# Minibinder substitutions against a rhodanese domain-containing protein

The target is a rhodanese domain-containing protein from Neocallimastigaceae.

Target sequence: MGNLISGISNDDRISCEEYNEILKSNKPHVLIDVRPKGAFQAGALENAINIPKADLVDNVERIQDLLKKKAEEVNENEVPLYLICRSGITSSLSIPILKKQGIISKDVKGGLLEWKSKINPQFPI

Starting minibinder: SMLQEIIKELVRFIEKNNLPDEEIIEVIEELKELLEYDLSEDDREFVKKEIEKLKEIIERQNQ

This is the structural model for those sequences.
């Protein structure tokens, strides 16, 4: 039974273009890169915080604190959480994992592969 | 399923953009990892089919 997968919807995903607009407009948010540490160290978006997918459940309090801190910095009740990975597969699977822990998130469709193709051809992946 | 749609979009992106072999190989490894999850039989067969499709793309690129 594909319980994790049935919890994903298109409303839970944003395009690379939409995420680029969020960055260009300085809209407050937290970005988590769910790739393994080695991949993250080889190249990542500047504002990304690395928490590999395998560690998400063990880092729920840290994620909540990151969201709370960002919201406080911008005087808001909450800020959105975005997830990214290499291809969009792992980040999409992470959405229901975090939702089961009470954390709402969206992922960037197509991940860093589409980011490199559509937004920044110099991105090192 | 939604998983199948995500993978279809990824494979079409790979074909359309002529990604280099090493990037396609990394996607194949991601898909193989996905087979370790408790997938429905329908999703499992779809993932296996898409892995073979990506291997064919690599073969075509190396002609």
């Amino acid at each position: 039974m594909g319980n994790l997968i049935s919890g994903i919807s298109n409303d839970d995903r944003i395009s690379c273009e939409e995420y680029n607009e969020i960055l260009k407009s300085n809209k407050p948010h937290v970005l988590i890169d769910v790739r393994p540490k080695g991949a993250f160290q080889a190249g990542a978006l500047e504002n990304a915080i690395n928490i590999p997918k395998a560690d998400l459940v063990d880092n729920v309090e840290r994620i909540q604190d990151l969201l709370k801190k960002k919201a406080e910095e911008v005087n808001e009740n909450e800020v959105p959480l975005y997830l990214i990975c290499r291809s969009g597969i792992t980040s999409s699977l992470s959405i229901p994992i975090l939702k089961k822990q009470g954390i709402i998130s969206k992922d960037v469709k197509g991940g860093l592969l589409e980011w490199k193709s559509k937004i920044n051809p110099q991105f090192p992946i | 399923s939604m998983l199948q749609e995500i993978i279809k979009e990824l494979v079409r992106f790979i074909e359309k953009n002529n990604l280099p072999d090493e990037e396609i190989i990394e996607v194949i490894e991601e898909l193989k990892e996905l087979l370790e999850y408790d997938l429905s039989e329908d999703d499992r067969e779809f993932v296996k089919k898409e892995i073979e499709k990506l291997k064919e793309i690599i073969e075509r690129q190396n002609q």

Every structure and outcome here comes from a model's prediction, and none from an experiment.

## Helix 1 and the middle of helix 2

The first mutant is Met2→Ile + Leu10→Tyr. In helix 1 of the binder, Met2 rests against target Ile8 and Asn10, and Leu10 against target Ser87 and Ile89. Incorporating the pair is predicted to reduce affinity. The model cannot place this mutant reliably, so contacts offer no explanation, and either substitution could be responsible. The starting design remains the current lead.

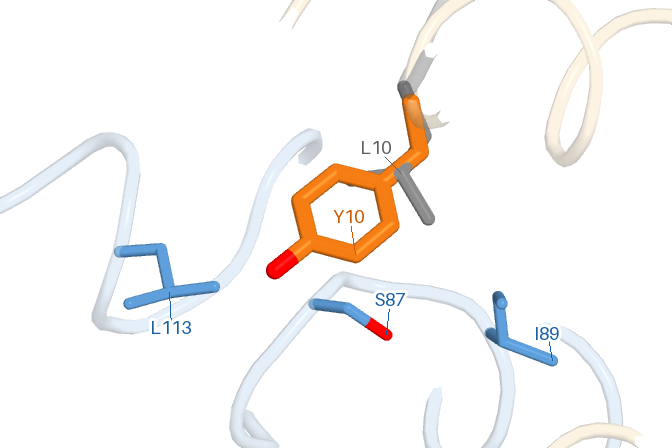
Leu10→Tyr is shown with target Ser87, Ile89 and Leu113; in all close-ups the old side chain is gray, the new one orange and the target's residues blue. The close-ups each come from a single predicted structure, whose polar contacts are dashed; some don't hold up in repeat predictions, and the text doesn't count them.

Glu26→Asp shortens a helix 2 side chain that leans on target Arg86. The predicted call is no real difference. Asp26 keeps the contact and adds a salt bridge to Arg86, but the extra ion pair seems to be worth little here, and the current lead stays.

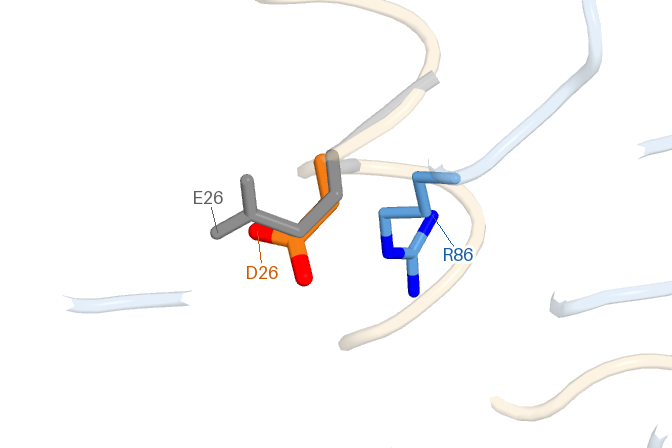
Glu26→Asp is shown with target Arg86.

Glu26→Val removes the charge from the same contact with target Arg86. Think of it as a neutral substitution for predicted binding. Valine still lies against the arginine. With glutamate, aspartate and valine performing alike, this position appears undemanding, and Glu26 is kept.

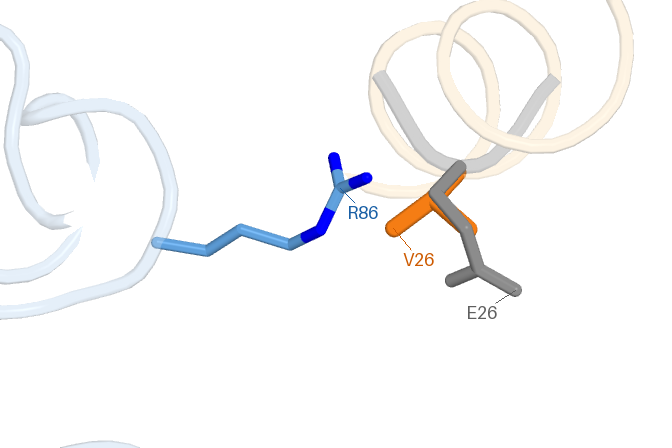
Glu26→Val is shown with target Arg86.

## The end of helix 2 and the adjoining loop

Leu34→Asp puts a charge in helix 2, where leucine touches target Ile89. Its status is improved predicted affinity, and the mutant becomes the current lead. Asp34 forms a salt bridge with target Lys53, hydrogen-bonds to Thr90 and contacts Leu93. Binder Ile6 and Ile7 now meet target Ile89, while binder Leu3 moves from target Ile5 to Leu93, and binder Tyr37 loses its hydrogen bond to Lys53. The carboxylate probably succeeds by reaching polar partners that leucine cannot use, while other side chains cover Ile89.

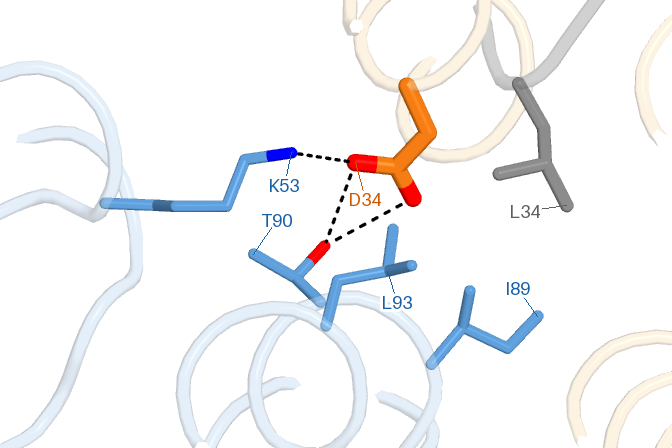
Leu34→Asp is shown with target Lys53, Ile89, Thr90 and Leu93.

In Leu3→Val + Asp34→Ile, both original residues touch target Leu93, and the aspartate also binds Lys53 and Thr90. The predicted outcome is a loss of binding, so the current lead stands. Val3 sits against target Ile5, and Ile34 against Ile89 and Leu93. Losing the aspartate's polar bonds is a plausible cause, though the shorter side chain at position 3 may contribute.

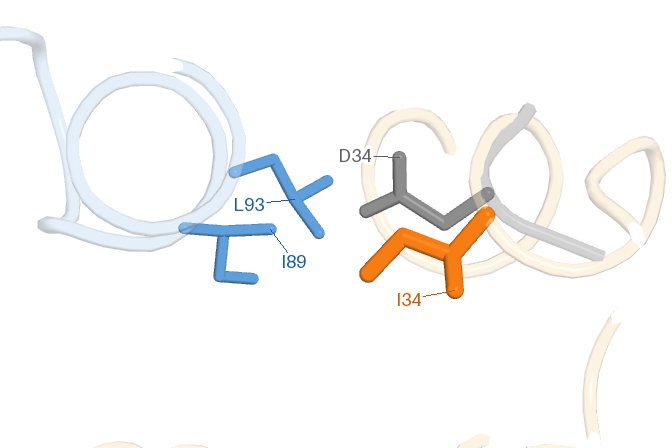
Asp34→Ile is shown with target Ile89 and Leu93, the old binder superimposed on the new pose.

Tyr37→Phe removes the hydroxyl from a loop residue lying on target Leu93 and Ile97. It appears highly beneficial to predicted binding and gives the new current lead. The ring keeps both contacts and adds target Ile5, Lys53 and Thr90. Nearby, binder Glu33 gains a backbone hydrogen bond with Lys53, and binder Asp38 makes a backbone-to-backbone bond with Ile5. Without a hydroxyl to accommodate, the ring can probably settle more closely into this largely nonpolar site.

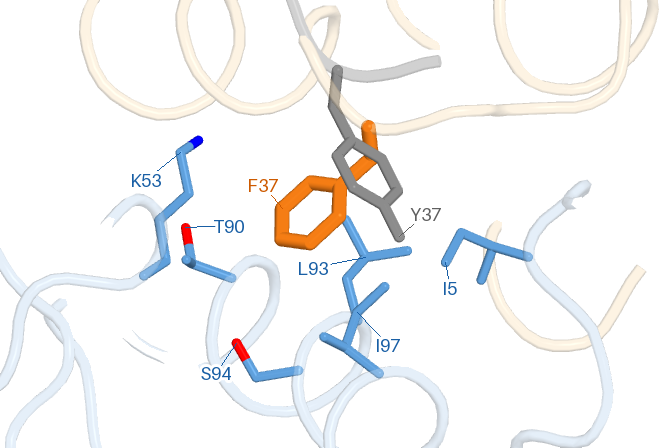
Tyr37→Phe is shown with target Ile5, Lys53, Thr90, Leu93, Ser94 and Ile97.

Phe37→Leu puts an aliphatic side chain in place of the ring that spans target Ile5, Lys53, Thr90, Leu93 and Ile97. Incorporating it is expected to reduce affinity sharply. Leucine reaches only target Leu4 and Leu93, which suggests that the site needs the breadth of a ring as well as hydrophobicity. Phe37 stays.

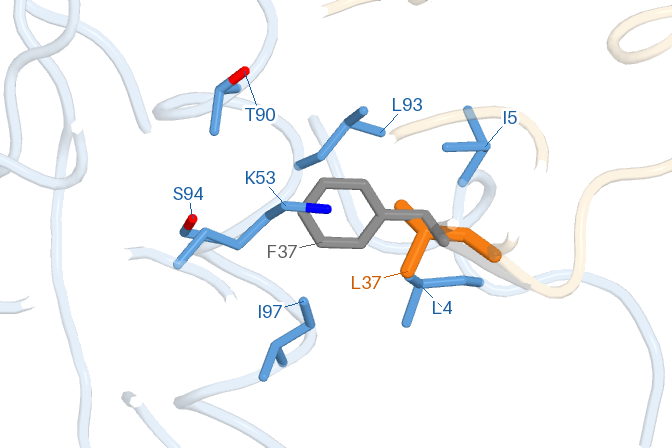
Phe37→Leu is shown with target Leu4, Ile5, Lys53, Thr90, Leu93, Ser94 and Ile97.

Asp38→Val alters the next loop residue, which touches target Asn3 and Leu4 and hydrogen-bonds to the backbone of Leu4 and Ile5. The predicted call is worse, and Asp38 is retained. Valine only grazes target Leu93, and binder Phe37 loses Ile5 and Thr90. The aspartate probably holds the loop in a position that seats the neighboring ring.

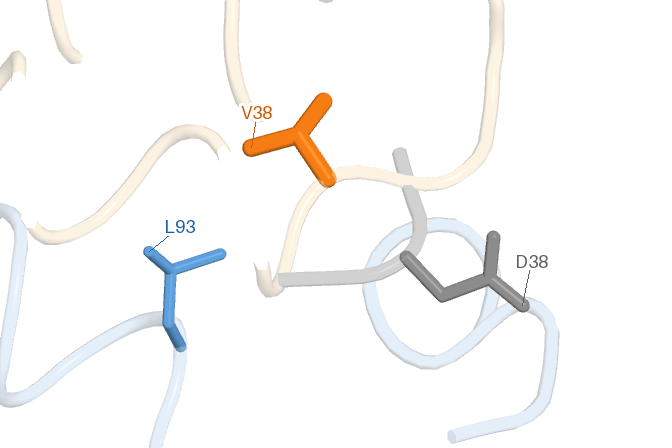
Asp38→Val is shown with target Leu93, the old binder superimposed on the new pose.

## The helix faces, from target Arg86 to Ser117

Glu30→Tyr replaces a helix 2 residue that lies against target Arg86 and forms a salt bridge with it. Think of this as a major downgrade to predicted binding. No dependable pose emerges, so lost charge and added bulk are only possible explanations. The current lead is unchanged.

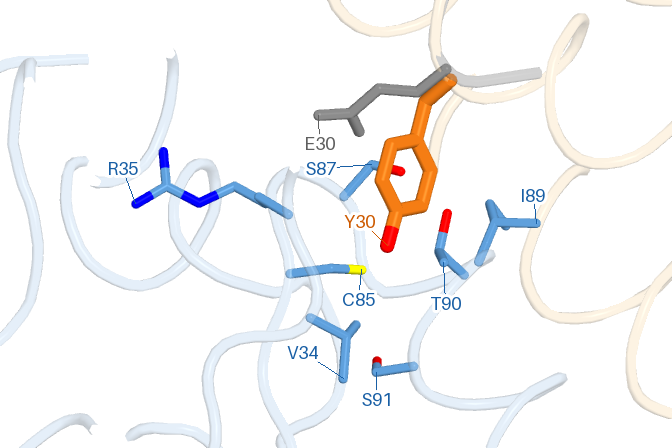
Glu30→Tyr is shown with target residues including Arg35, Cys85, Ser87, Ile89 and Thr90, the mutant superimposed on the earlier design's pose.

Phe13→Tyr adds a hydroxyl to the helix 1 ring that covers target Leu113, Glu114 and Ser117. Its status is greatly diminished predicted affinity, and Phe13 is kept. Again the binding pose is too uncertain to interpret. The site may lack room or a partner for the hydroxyl.

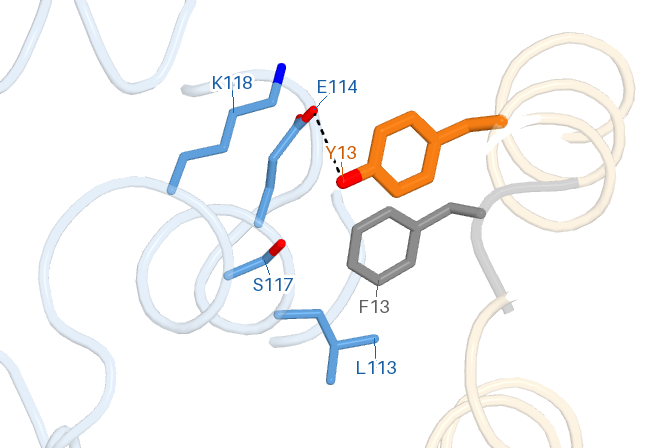
Phe13→Tyr is shown with target Leu113, Glu114, Ser117 and Lys118.

Ile7→Phe enlarges a helix 1 side chain in contact with target Ile89. The modelled outcome is a large loss of binding, so Ile7 stays. Phe7 still touches Ile89, but binder Leu3 loses target Leu93, Phe37 loses Ile5, and Glu33 loses its bond with Lys53. Although some new contacts form, the larger side chain seems to shift the binder out of its preferred fit.

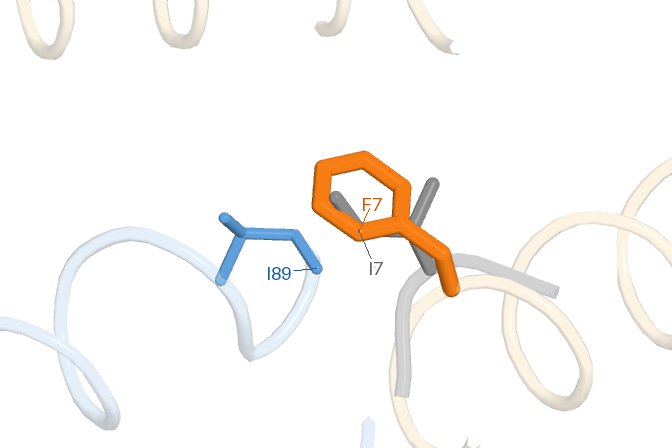
Ile7→Phe is shown with target Ile89.

Ile25→Lys + Glu30→Asp changes two helix 2 residues. Ile25 has no consistent contact with the target, while Glu30 both rests on and pairs with target Arg86. The combination appears beneficial to predicted binding, and both substitutions pass into the current lead. Lys25 makes no lasting contact either, and Asp30 keeps the salt bridge without the packing. Binder Glu23 loses its salt bridge to target Lys116. These contacts do not explain the gain, and neither substitution can be credited alone.

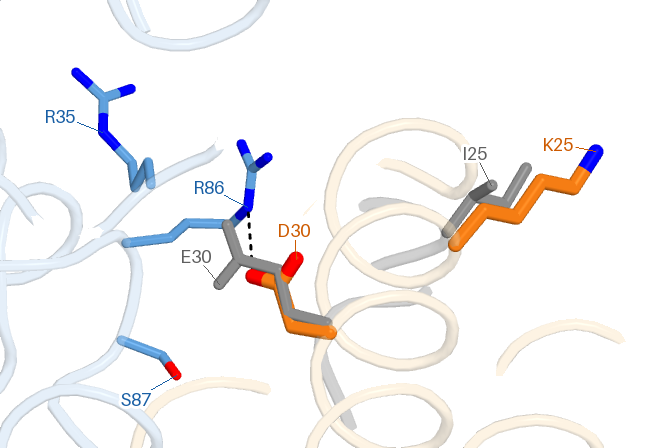
Ile25→Lys + Glu30→Asp is shown with target Arg35, Arg86 and Ser87.

In Ile6→Arg + Phe37→Met, the isoleucine starts against target Arg13 and Ile89, and the ring against Lys53, Thr90, Leu93 and Ile97. Incorporating both is predicted to reduce affinity, leaving the current lead in place. Arg6 pairs with target Asp12 and hydrogen-bonds to Ser92, but leaves Ile89 and sits near the positive Arg13. Met37 keeps the ring's contacts except Thr90. Charge repulsion, poorer packing or both could outweigh the new bonds.

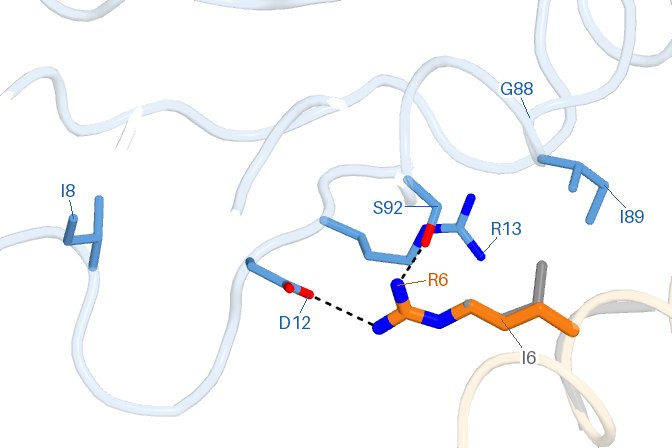
Ile6→Arg is shown with target Ile8, Asp12, Arg13, Gly88, Ile89 and Ser92.

Leu10→Arg + Asn17→Lys adds two positive charges to helix 1, where Leu10 contacts target Ser87 and Ile89 and Asn17 just brushes Ser117. The predicted call is worse, and neither is adopted. Arg10 keeps leucine's contacts, reaches target Gly110 and forms a salt bridge with Glu114, while Lys17 hydrogen-bonds to Ser117. The added contacts do not account for the decline, though stripping water from the charged groups may cost more than their bonds return.

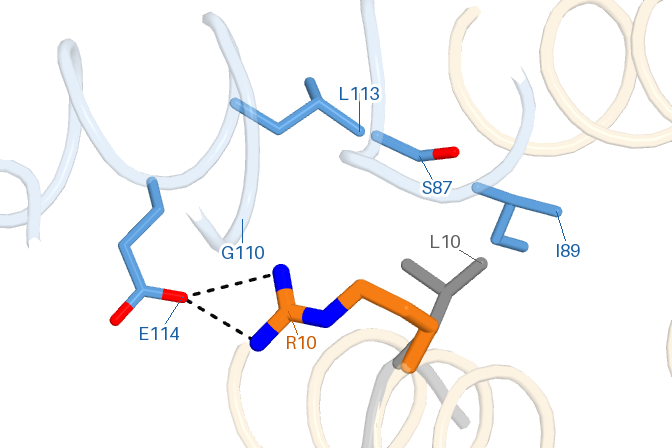
Leu10→Arg is shown with target Ser87, Ile89, Gly110, Leu113 and Glu114.

## Around target Lys53 and Leu93

Glu26→Met + Phe37→Tyr replaces a salt-bridge partner of target Arg86 and the ring that lies on Lys53, Thr90, Leu93 and Ile97. Think of the pair as a severe downgrade to predicted binding; the current lead holds. Met26 touches Arg86 without the ion pair. Tyr37 hydrogen-bonds to the backbone of target Ala54 and, of the ring's former contacts, keeps only Lys53. The earlier single substitution favoring phenylalanine makes the hydroxyl the likelier cause, perhaps by drawing the ring off the nonpolar surface.

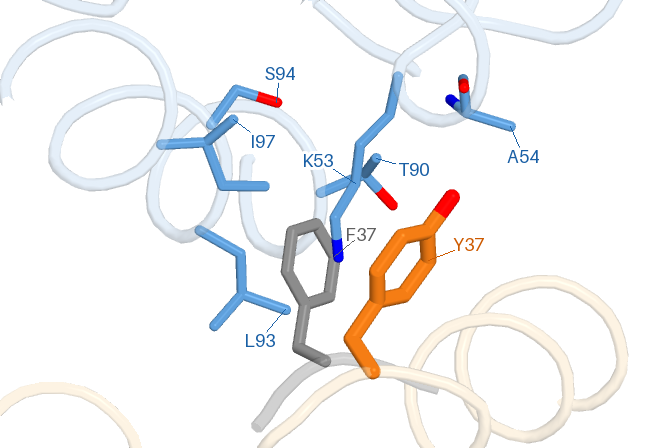
Phe37→Tyr is shown with target Lys53, Ala54, Thr90, Leu93, Ser94 and Ile97.

Asp30→Glu + Asp34→Leu restores two starting residues. Asp30 pairs with target Arg86, while Asp34 hydrogen-bonds to Thr90 and touches Leu93. The status of this mutant is much lower predicted affinity, so both aspartates remain. Glu30 bonds to target Ser87 instead, and Leu34 returns to Ile89 while also touching Leu93. Binder Leu3, Ile6 and Ile7 lose the contacts they gained with Leu34→Asp. This fits the idea that Asp34 helps position helix 1, although position 30 may share in the loss.

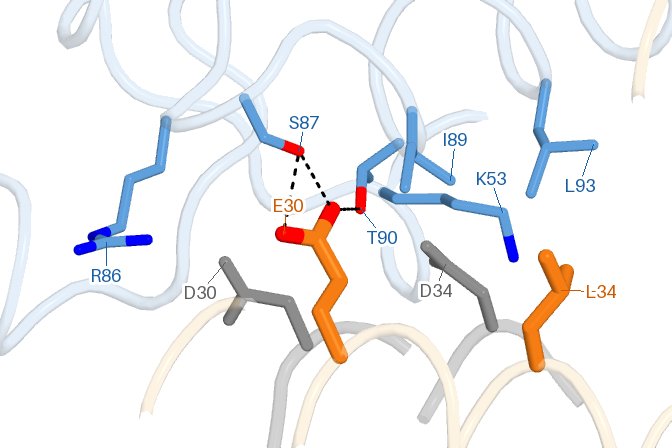
Asp30→Glu + Asp34→Leu is shown with target Lys53, Arg86, Ser87, Ile89, Thr90 and Leu93.

Glu26→Leu + Phe37→Arg again changes the acid paired with target Arg86 and the ring over Lys53, Thr90, Leu93 and Ile97. The predicted outcome is a steep loss of binding, and the current lead is kept. Leu26 still touches Arg86, but Arg37 makes none of the ring's packing contacts and brings its positive charge near Lys53. Binder Asp34 also loses its bond to Thr90. Given the earlier tolerance at position 26, the arginine is the more probable cause.

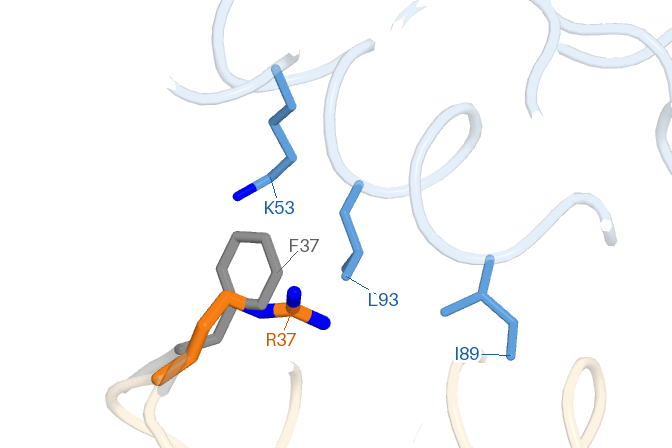
Phe37→Arg is shown with target Lys53, Ile89 and Leu93, the old binder superimposed on the new pose.

Leu39→Tyr enlarges a loop residue that rests on target Ile5. It appears strongly detrimental to predicted binding and is not carried forward. Tyr39 moves onto target Leu93, while binder Phe37 loses both Leu93 and Thr90. The new ring probably competes with Phe37 for the same surface.

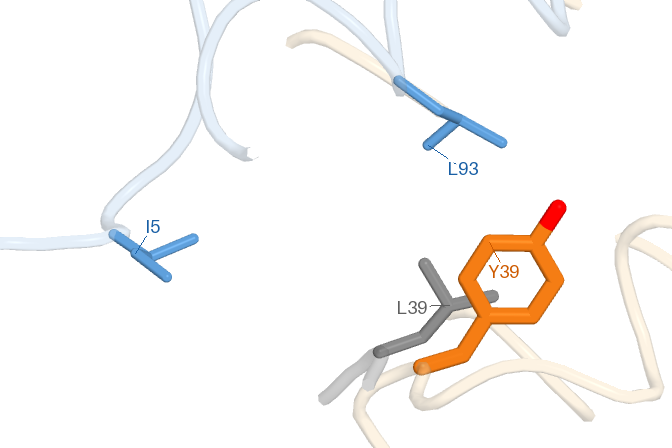
Leu39→Tyr is shown with target Ile5 and Leu93.

## What the target wants from a binder

The best design carries Ile25→Lys + Glu30→Asp + Leu34→Asp + Tyr37→Phe. It is predicted to bind far better than the starting design, and its interface is modelled with confidence.

Final minibinder: SMLQEIIKELVRFIEKNNLPDEEIKEVIEDLKEDLEFDLSEDDREFVKKEIEKLKEIIERQNQ

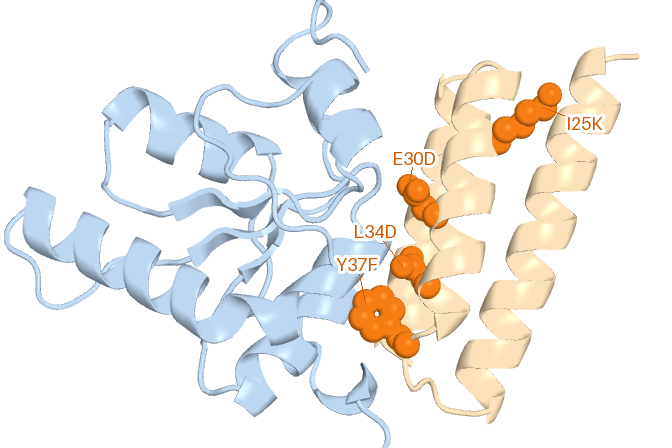
The whole final complex is shown with the target pale blue, the binder pale orange and the side chains that differ from the start as orange spheres.

The predictions favor two phenylalanines on the binder: Phe37 against target Lys53, Thr90, Leu93 and Ile97, and Phe13 against target Leu113, Glu114 and Ser117. Tyrosine is strongly disfavored at both, as is leucine at 37. The loop beside Phe37 does best with Asp38 next to target Leu4 and Leu39 on target Ile5.

Around target Ile89, the favored arrangement is aliphatic packing from binder Ile6, Ile7, Leu10 and Leu31, with Leu3 on target Leu93. Position 34 prefers aspartate, which can hydrogen-bond to target Thr90. Target Arg86 is met by Asp30, whose benefit is seen only together with Lys25, and by Glu26, where the starting design also tolerates aspartate or valine. Binder Glu36 supplies the salt bridge to target Lys53 in the final model.

The predictions argue against aromatic bulk at binder positions 7, 30 and 39, and against valine at 38. Arginine at 6, 10 or 37 also calls for caution, although each appears only in a double mutant. An added salt bridge or hydrogen bond does not by itself improve predicted binding, and changes that disturb the seating of Phe37 repeatedly fare worse.